# Substitutions in a nanobody designed against a bacterial nucleotidyltransferase domain

The target was a bacterial nucleotidyltransferase domain-containing protein, of which the sequence below may be one domain. Its site combined loops, helices and strands.

Target sequence: MIFGLSPEQQRYIFTKVVRPLRGLGLKVFCYGSRARGTQKPFSDLDLMIEGSPSLENRRTAASIQEELTEGNFPLKVDLVFLDDFAVSYRPGYEKDKREWPEL

Starting nanobody: EVQLQESGGGLVQAGGSLRLSCAASGRTSSISIVGWFRQAPGKEREFVAEIILEEGATYYADSVKGRFTISRDNAKNTVYLQMNSLKPEDTAVYYCAAVGRGGPSFAYWGQGTQVTVSS

Modelled complex:
């Protein structure tokens, strides 16, 4: 249900990543192994941003990514815009993606 | 740490042709897909074409299908975009981009090369 994350980890990602991006009108989805339920304990957390890839939105996402990289979150978090996703991978993404829940 | 360098941009008349090159250097064995994007003034960057380096499979935006051809020379770590039947609306800065082994998104970007199509 929670992408293989502890409640504390889920709350951290919601507060630091998902809510700020939603506040800009963007949607946040999990994809990859954690969305499929095939993750290992140390698997990356792969997050997709759907919405306008404006310069302002990209700057905010980059700032969030930098904070995650410099902080103490135990997993690597990859935060990407759908517009930068390779076309050949998009069908798989659409099949697997799961919107981040409210908590 | 992959570096991408575009070349081959310039001014061309409508109906003409131009060939862009994207030379990759650094850890080139770590890239799996190379693509071309373009950005016209006042517009968002848009996808043009991509090629899967190992397989040679290609994908194109509808606006360029039949006119543009992406190809690769893996021995030279270079990808090409042959642009034929150019139109004024093809005017843009063209960027080469690459997908790394660790993820499915374009993470490496060149500095861009200007293409200007005059009528």
């Amino acid at each position: 249900m929670i992408f293989g994350l502890s409640p504390e980890q889920q709350r951290y990602i919601f507060t630091k990543v998902v809510r700020p991006l939603r506040g800009l009108g963007l949607k946040v989805f999990c994809y990859g192994s954690r969305a499929r339920g095939t993750q290992k304990p140390f698997s990356d957390l792969d997050l997709m941003i759907e919405g306008s890839p404006s310069l302002e939105n990209r700057r905010t996402a980059a700032s969030i990514q930098e904070e995650l990289t410099e902080g103490n979150f135990p997993l690597k978090v990859d935060l990407v815009f759908l517009d930068d996703f390779a076309v050949s991978y998009r069908p798989g993404y659409e099949k697997d993606k799961r919107e981040w829940p409210e908590l | 740490e992959v570096q991408l360098q575009e070349s081959g941009g310039g001014l061309v008349q409508a109906g003409g042709s131009l060939r862009l090159s994207c030379a990759a250097s650094g850890r080139t064995s770590s890239i799996s897909i190379v693509g071309w994007f373009r950005q016209a003034p006042g517009k968002e960057r848009e996808f043009v074409a991509e090629i899967i380096l190992e397989e040679g499979a290609t994908y194109y935006a509808d606006s360029v299908k039949g006119r543009f051809t992406i190809s690769r020379d893996n021995a030279k770590n270079t990808v090409y975009l042959q642009m034929n039947s150019l139109k004024p609306e093809d005017t843009a800065v063209y960027y080469c981009a690459a997908v790394g082994r660790g993820g499915p998104s374009f993470a490496y970007w060149g500095q861009g090369t200007q293409v200007t199509v005059s009528s």

Numbering runs sequentially along each chain, without an antibody scheme. The site centred on target residues D84 to Y89, which met the nanobody's three variable loops (CDR1 to CDR3) and its framework. All structures and binding effects described here were predicted by computation, not measured. Each mutant was built on and compared with the baseline, the best design up to that point.

## S105A

S105, in CDR3, lay against target F85. With alanine there, the mutant ranked higher and became the baseline. A105 only grazed target V80, D84 and F85, while framework E44 gained a hydrogen bond to the backbone of target S54. Removing a hydroxyl may have suited these largely nonpolar surroundings.

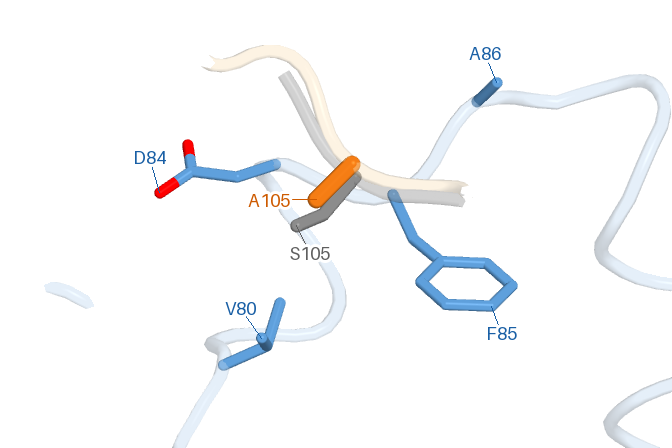
S105A near target V80, D84, F85 and A86, with the old side chain gray, the new one orange and target residues blue. Only one of the repeated predictions is pictured each time, with dashes for its possible hydrogen bonds; the text goes by what most predictions agree on, which may be fewer bonds.

## I33E, G103R and P104R

I33 of CDR1 rested on target Y89, which G103 of CDR3 brushed. P104 contacted target F85 and Y89 and shared a backbone hydrogen bond with A86. This mutant ranked higher, and all three substitutions were carried forward.

E33 hydrogen-bonded to target S88, and R103 formed a salt bridge with target D78, although close to the like-charged K76. R104 kept the proline's contacts, reached target Y31 and formed a salt bridge with D46. Binder A105 also settled against target F85. Arginine plausibly suited position 104 because its long stem can lie along aromatic rings while its tip reaches an acid, but the substitutions' individual shares were unresolved.

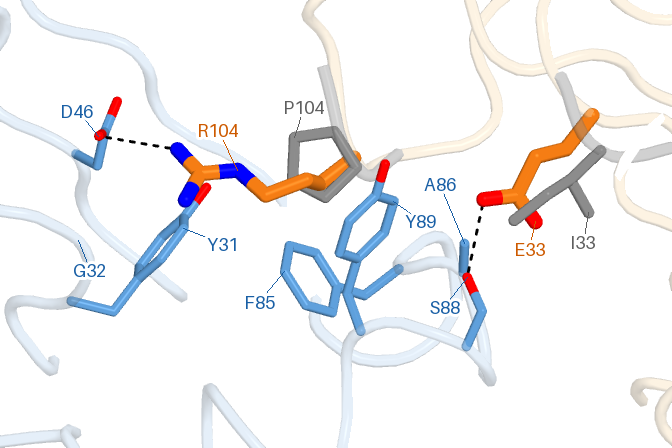
P104R and I33E among target Y31, D46, F85, S88 and Y89.

## Y59T, R103K and R104H

Y59 of CDR2 covered target V87 and S88, while the binder's arginines paired with target D78 and D46. The mutant ranked far lower. T59 retained only V87, K103 skimmed target D44 and Y89, and H104 lost Y31. Neither salt bridge survived, and the combined losses probably explained the drop.

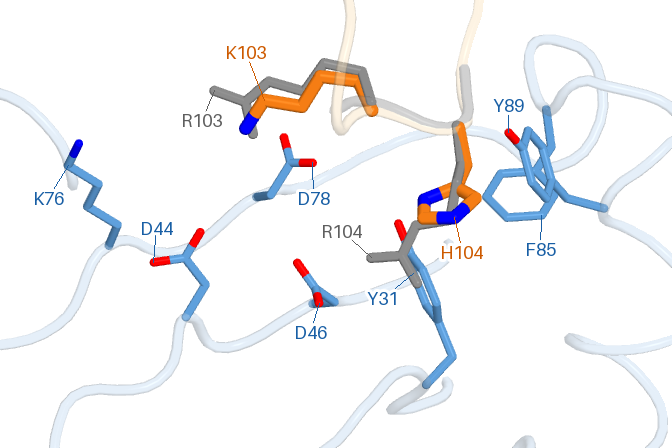
R104H and R103K near target Y31, D44, D46 and D78.

## E50I, Y59E and A105L

E50 of CDR2 lay against target A86 and V87 and hydrogen-bonded to the V87 and S88 backbone and the S88 side chain. Binder Y59 covered V87 and S88, and A105 contacted target V80 and F85. A far lower ranking followed, without a reliable binding geometry. Isoleucine cannot make glutamate's hydrogen bonds, but no contacts were available to test that explanation.

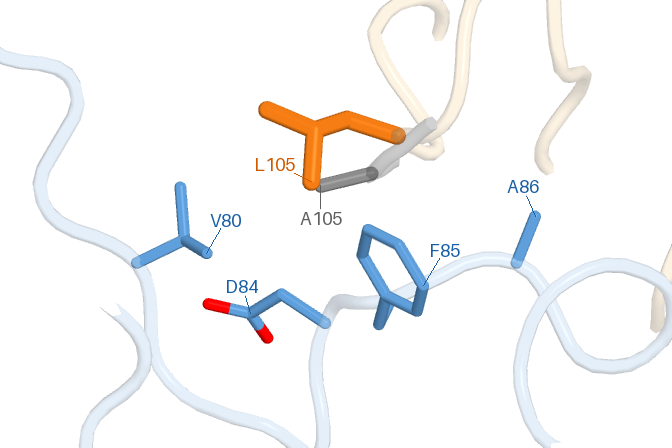
A105L beside target V80, D84, F85 and A86.

## R103L and A105K

Binder R103 paired with target D78, and A105 sat against target V80 and F85. Together, these substitutions ranked lower. L103 merely brushed target Y89, and K105 kept V80 but lost F85. A long, charged side chain may have fitted poorly in alanine's nonpolar niche, though its effect was not isolated.

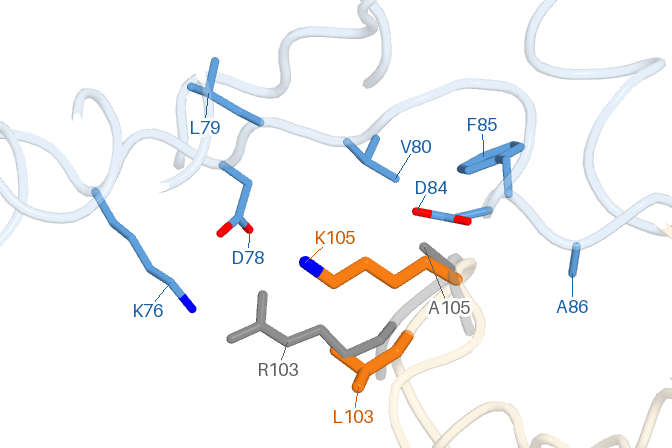
A105K and R103L near target K76, D78, V80 and F85.

## I52P, Y59F and A105L

In CDR2, I52 grazed target S88 and Y59 covered V87 and S88; binder A105 met target V80 and F85. The mutant ranked far lower and could not be placed confidently on the target. Proline may have distorted CDR2, or leucine, present in both unplaced mutants so far, may have crowded position 105.

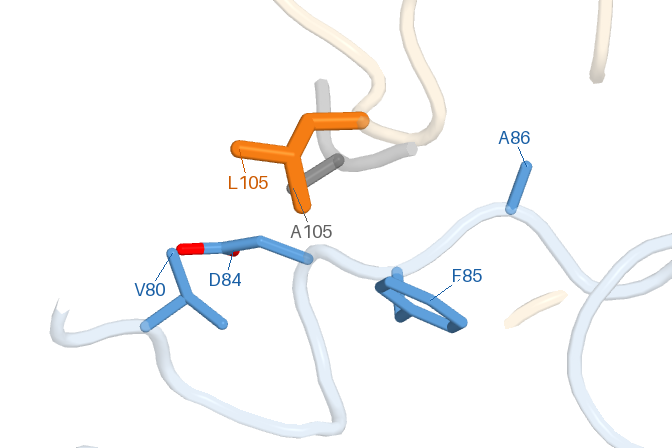
A105L with target V80, D84, F85 and A86.

## Y59H, R103L and F106Y

Binder Y59 contacted target V87 and S88, and R103 paired with target D78. F106 of CDR3 lay against target F85 and A86 and shared a backbone hydrogen bond with D84. This combination ranked lower. H59 kept the tyrosine's partners, but L103 lost the salt bridge and Y106 lost F85. Binder E50 also lost its contact with A86 and its bond to the S88 side chain, suggesting a disturbance beyond the substituted positions.

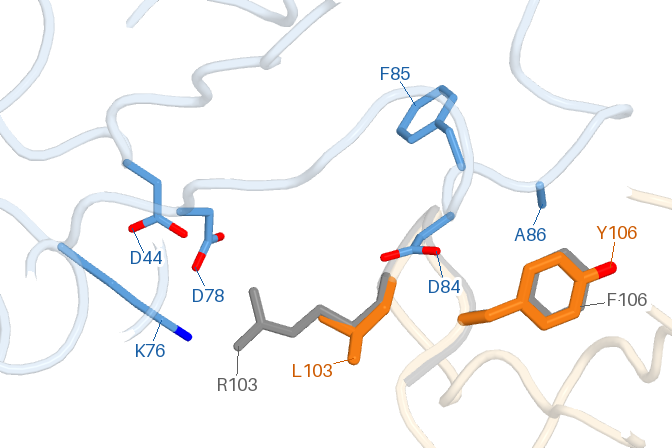
F106Y and R103L near target D78, D84, F85 and A86.

## I52V and A107G

Binder I52 touched target S88 only lightly, and A107 of CDR3 had no persistent partner. The pair ranked higher and entered the baseline. V52 still grazed S88 and G107 remained out of contact, so the contacts did not explain the gain.

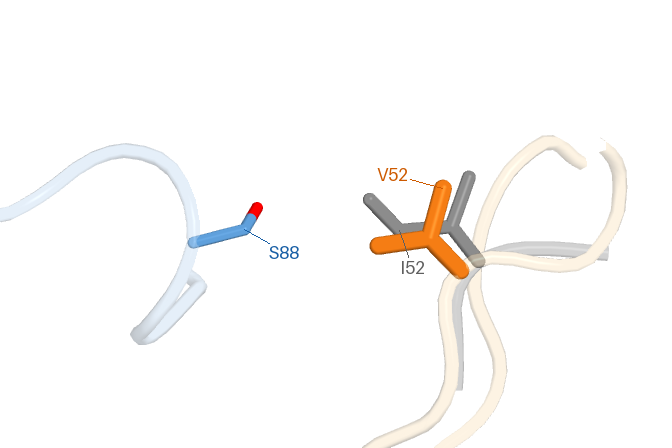
I52V beside target S88.

## Y59D

The ring of binder Y59 spanned target V87 and S88. Aspartate alone made the mutant rank far lower. D59 reached only V87, and binder E50 lost its hydrogen bond to the S88 side chain. A short acid probably covered this patch poorly and may have repelled E50.

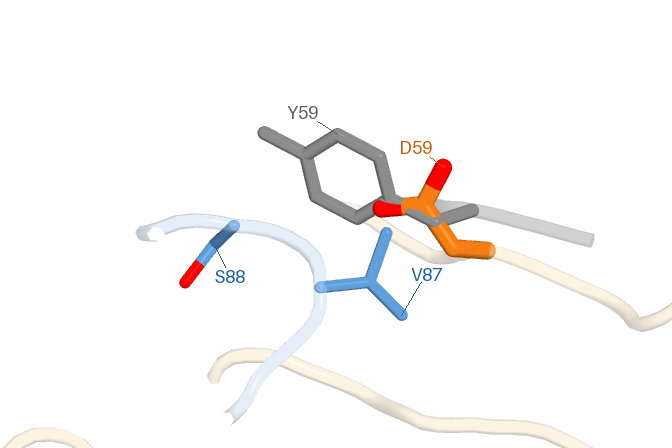
Y59D beside target V87 and S88.

## E33M, R103E and R104F

Binder E33 hydrogen-bonded to target S88, R103 paired with D78, and R104 engaged Y31, D46, F85, A86 and Y89. The mutant ranked lower. M33 traded its bond for contact with target A86 and Y89, E103 placed an acid near D78, and F104 lost Y31 and D46. Nonpolar contact apparently did not make up for the lost polar interactions and added repulsion.

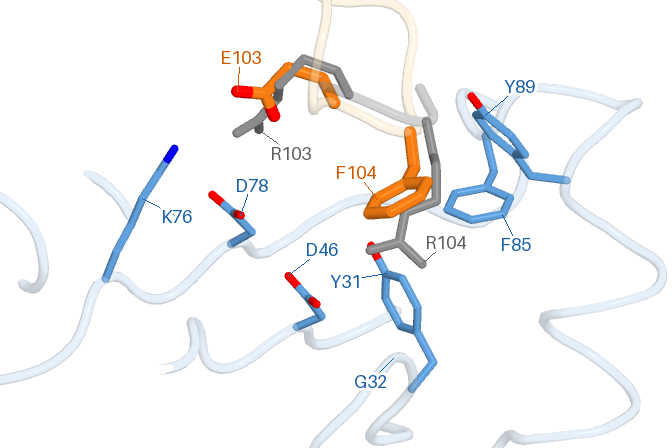
R104F and R103E near target Y31, D46, K76 and D78.

## F106V

In this baseline, binder F106 rested on target A86 and made a backbone hydrogen bond with D84. With valine, the design ranked far lower. The bond persisted but the A86 contact disappeared, suggesting that the position needed a large side chain to fill the interface.

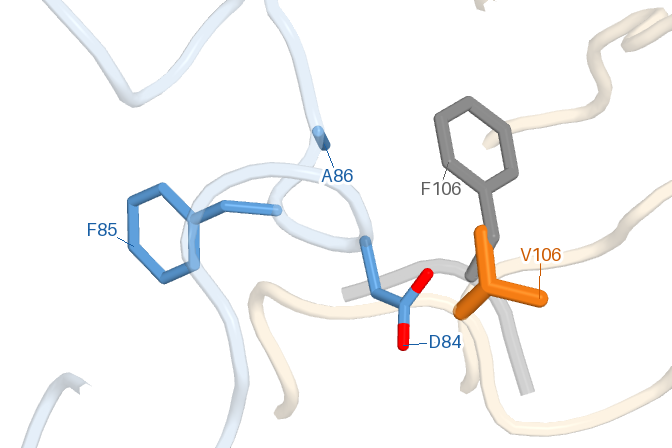
F106V beside target D84, F85 and A86.

## V52S and Y59Q

Binder V52 brushed target S88, and Y59 covered V87 and S88. The double mutant ranked lower. S52 made no lasting contact and Q59 kept only V87, so reduced coverage of S88 was a likely contributor.

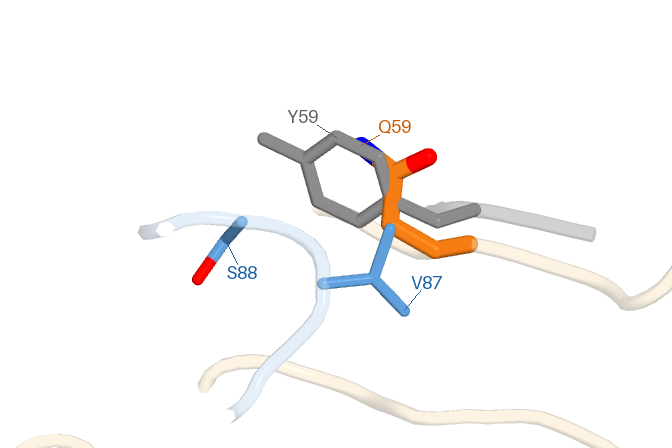
Y59Q beside target V87 and S88.

## S29Y, A57I and G100L

Binder S29, A57 and G100, one in each CDR, had no stable contact with the target. The mutant ranked about level with the baseline, which was retained. The larger side chains also made no lasting contact, presumably lying too far from the site to help.

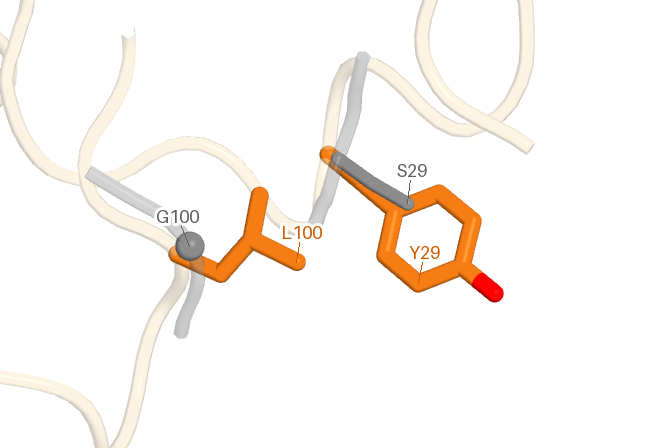
S29Y and G100L, with no target residue near enough to be drawn.

## V52I, Y59V and R104K

Binder V52 grazed target S88, Y59 covered V87 and S88, and R104 reached Y31 and D46 as well as F85, A86 and Y89. These substitutions ranked lower. I52 still grazed S88, but V59 lost it, and K104 lost Y31 and D46. Positive charge alone evidently did not reproduce the reach of arginine's broad, flat tip.

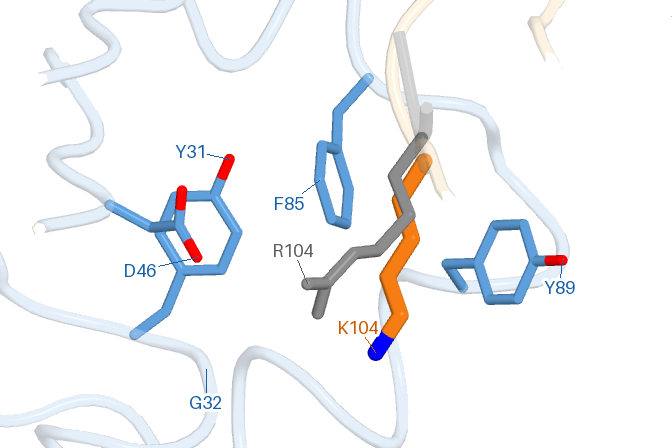
R104K among target Y31, D46, F85 and Y89.

## E33V and E50V

Both binder glutamates hydrogen-bonded to target S88, and E50 also engaged A86 and V87. The mutant ranked far lower, and its placement was uncertain. Valines cannot accept side-chain hydrogen bonds, so the polar anchoring around S88 was probably lost.

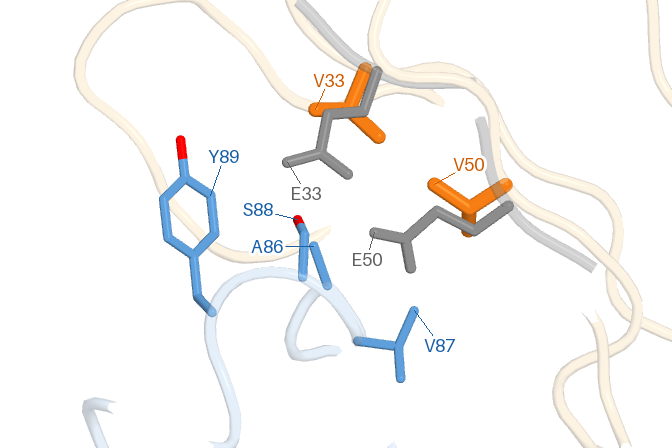
E50V and E33V near target A86, V87, S88 and Y89.

## Y59E and R104K

Binder Y59 lay over target V87 and S88, while R104's contacts included target Y31 and D46. The result ranked lower than the baseline. E59 kept only V87, and binder E50 lost its bond to the S88 side chain, as it had with Y59D. K104 again missed Y31 and D46. Either substitution could have contributed.

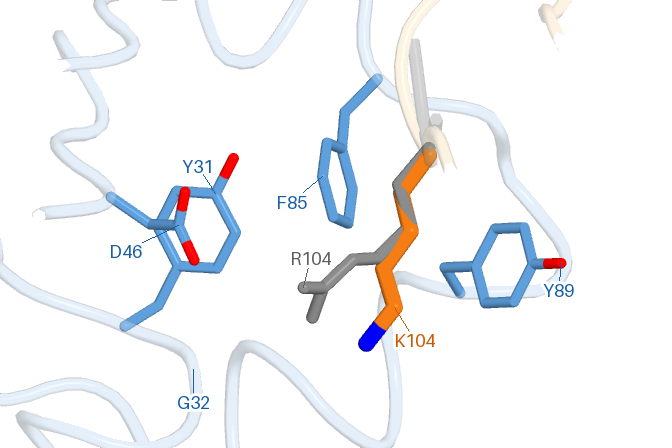
R104K near target Y31, D46, F85 and Y89.

## E33M, E50Q and A105P

Binder E33 and E50 hydrogen-bonded to target S88, E50 also engaged A86 and V87, and A105 rested on F85. This mutant ranked far lower. M33 contacted target Y89 instead of S88. Q50 kept bonds to the V87 backbone and S88 side chain but lost the rest, and P105 shifted to target V80. A thinner hydrogen-bond network or a constrained CDR3 could have been responsible.

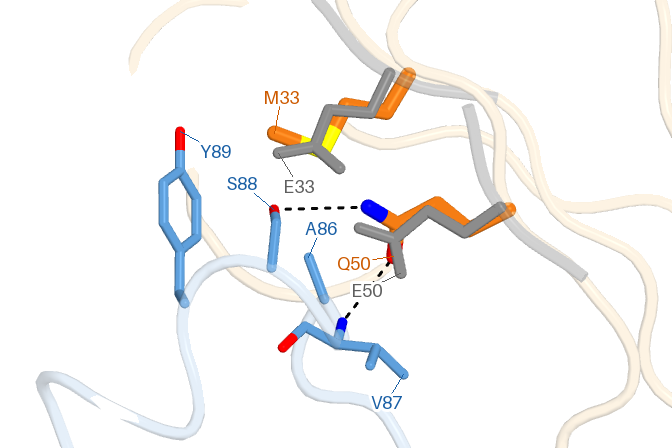
E50Q and E33M near target A86, V87, S88 and Y89.

## R103N

Binder R103 paired with target D78 while lying near K76. Asparagine left the ranking essentially unchanged, and arginine was retained. N103 only brushed target Y89, so the salt bridge appeared dispensable, perhaps because repulsion from K76 offset it. The earlier declines involving position 103 may therefore have owed more to the accompanying substitutions.

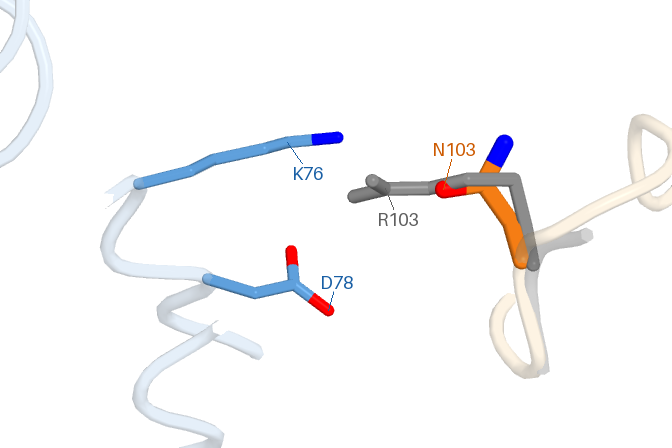
R103N near target K76 and D78.

## The final design and what the target favored

The best design carried I33E, I52V, G103R, P104R, S105A and A107G. It ranked far higher than the starting nanobody, with a moderately confident predicted interface.

Final nanobody: EVQLQESGGGLVQAGGSLRLSCAASGRTSSISEVGWFRQAPGKEREFVAEIVLEEGATYYADSVKGRFTISRDNAKNTVYLQMNSLKPEDTAVYYCAAVGRGRRAFGYWGQGTQVTVSS

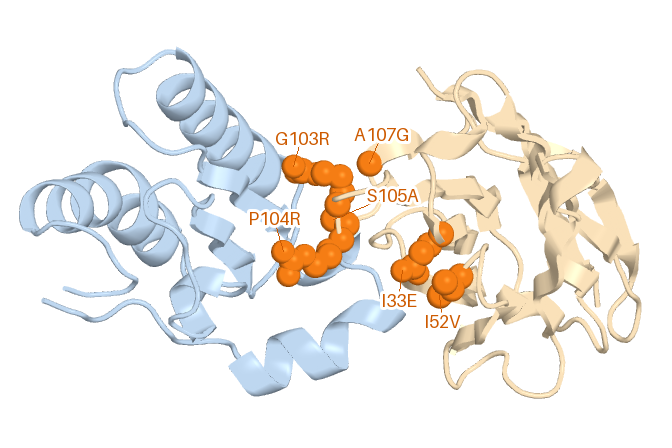
The final complex, with the target pale blue, the binder pale orange and side chains that differ from the start as orange spheres.

The predictions favored a binder gripping target D84 to Y89 through backbone hydrogen bonds from positions 104 and 106. Single substitutions supported phenylalanine at 106 against target A86, tyrosine at 59 over V87 and S88, and a small nonpolar residue at 105 beside F85. Combined substitutions suggested glutamates at 33 and 50 for hydrogen bonding around target S88, and arginine at 104 to span the aromatic residues and reach D46. Framework E44, R45 and F47 contacted target P53, D84 and V87, respectively, but were never varied.

Position 103 tolerated asparagine, and added bulk away from the site brought no predicted benefit. The predictions disfavored an acid at 59 and a small side chain at 106 and, less certainly, nonpolar residues at 33 or 50, any tested replacement of R104, and bulk or proline at 105.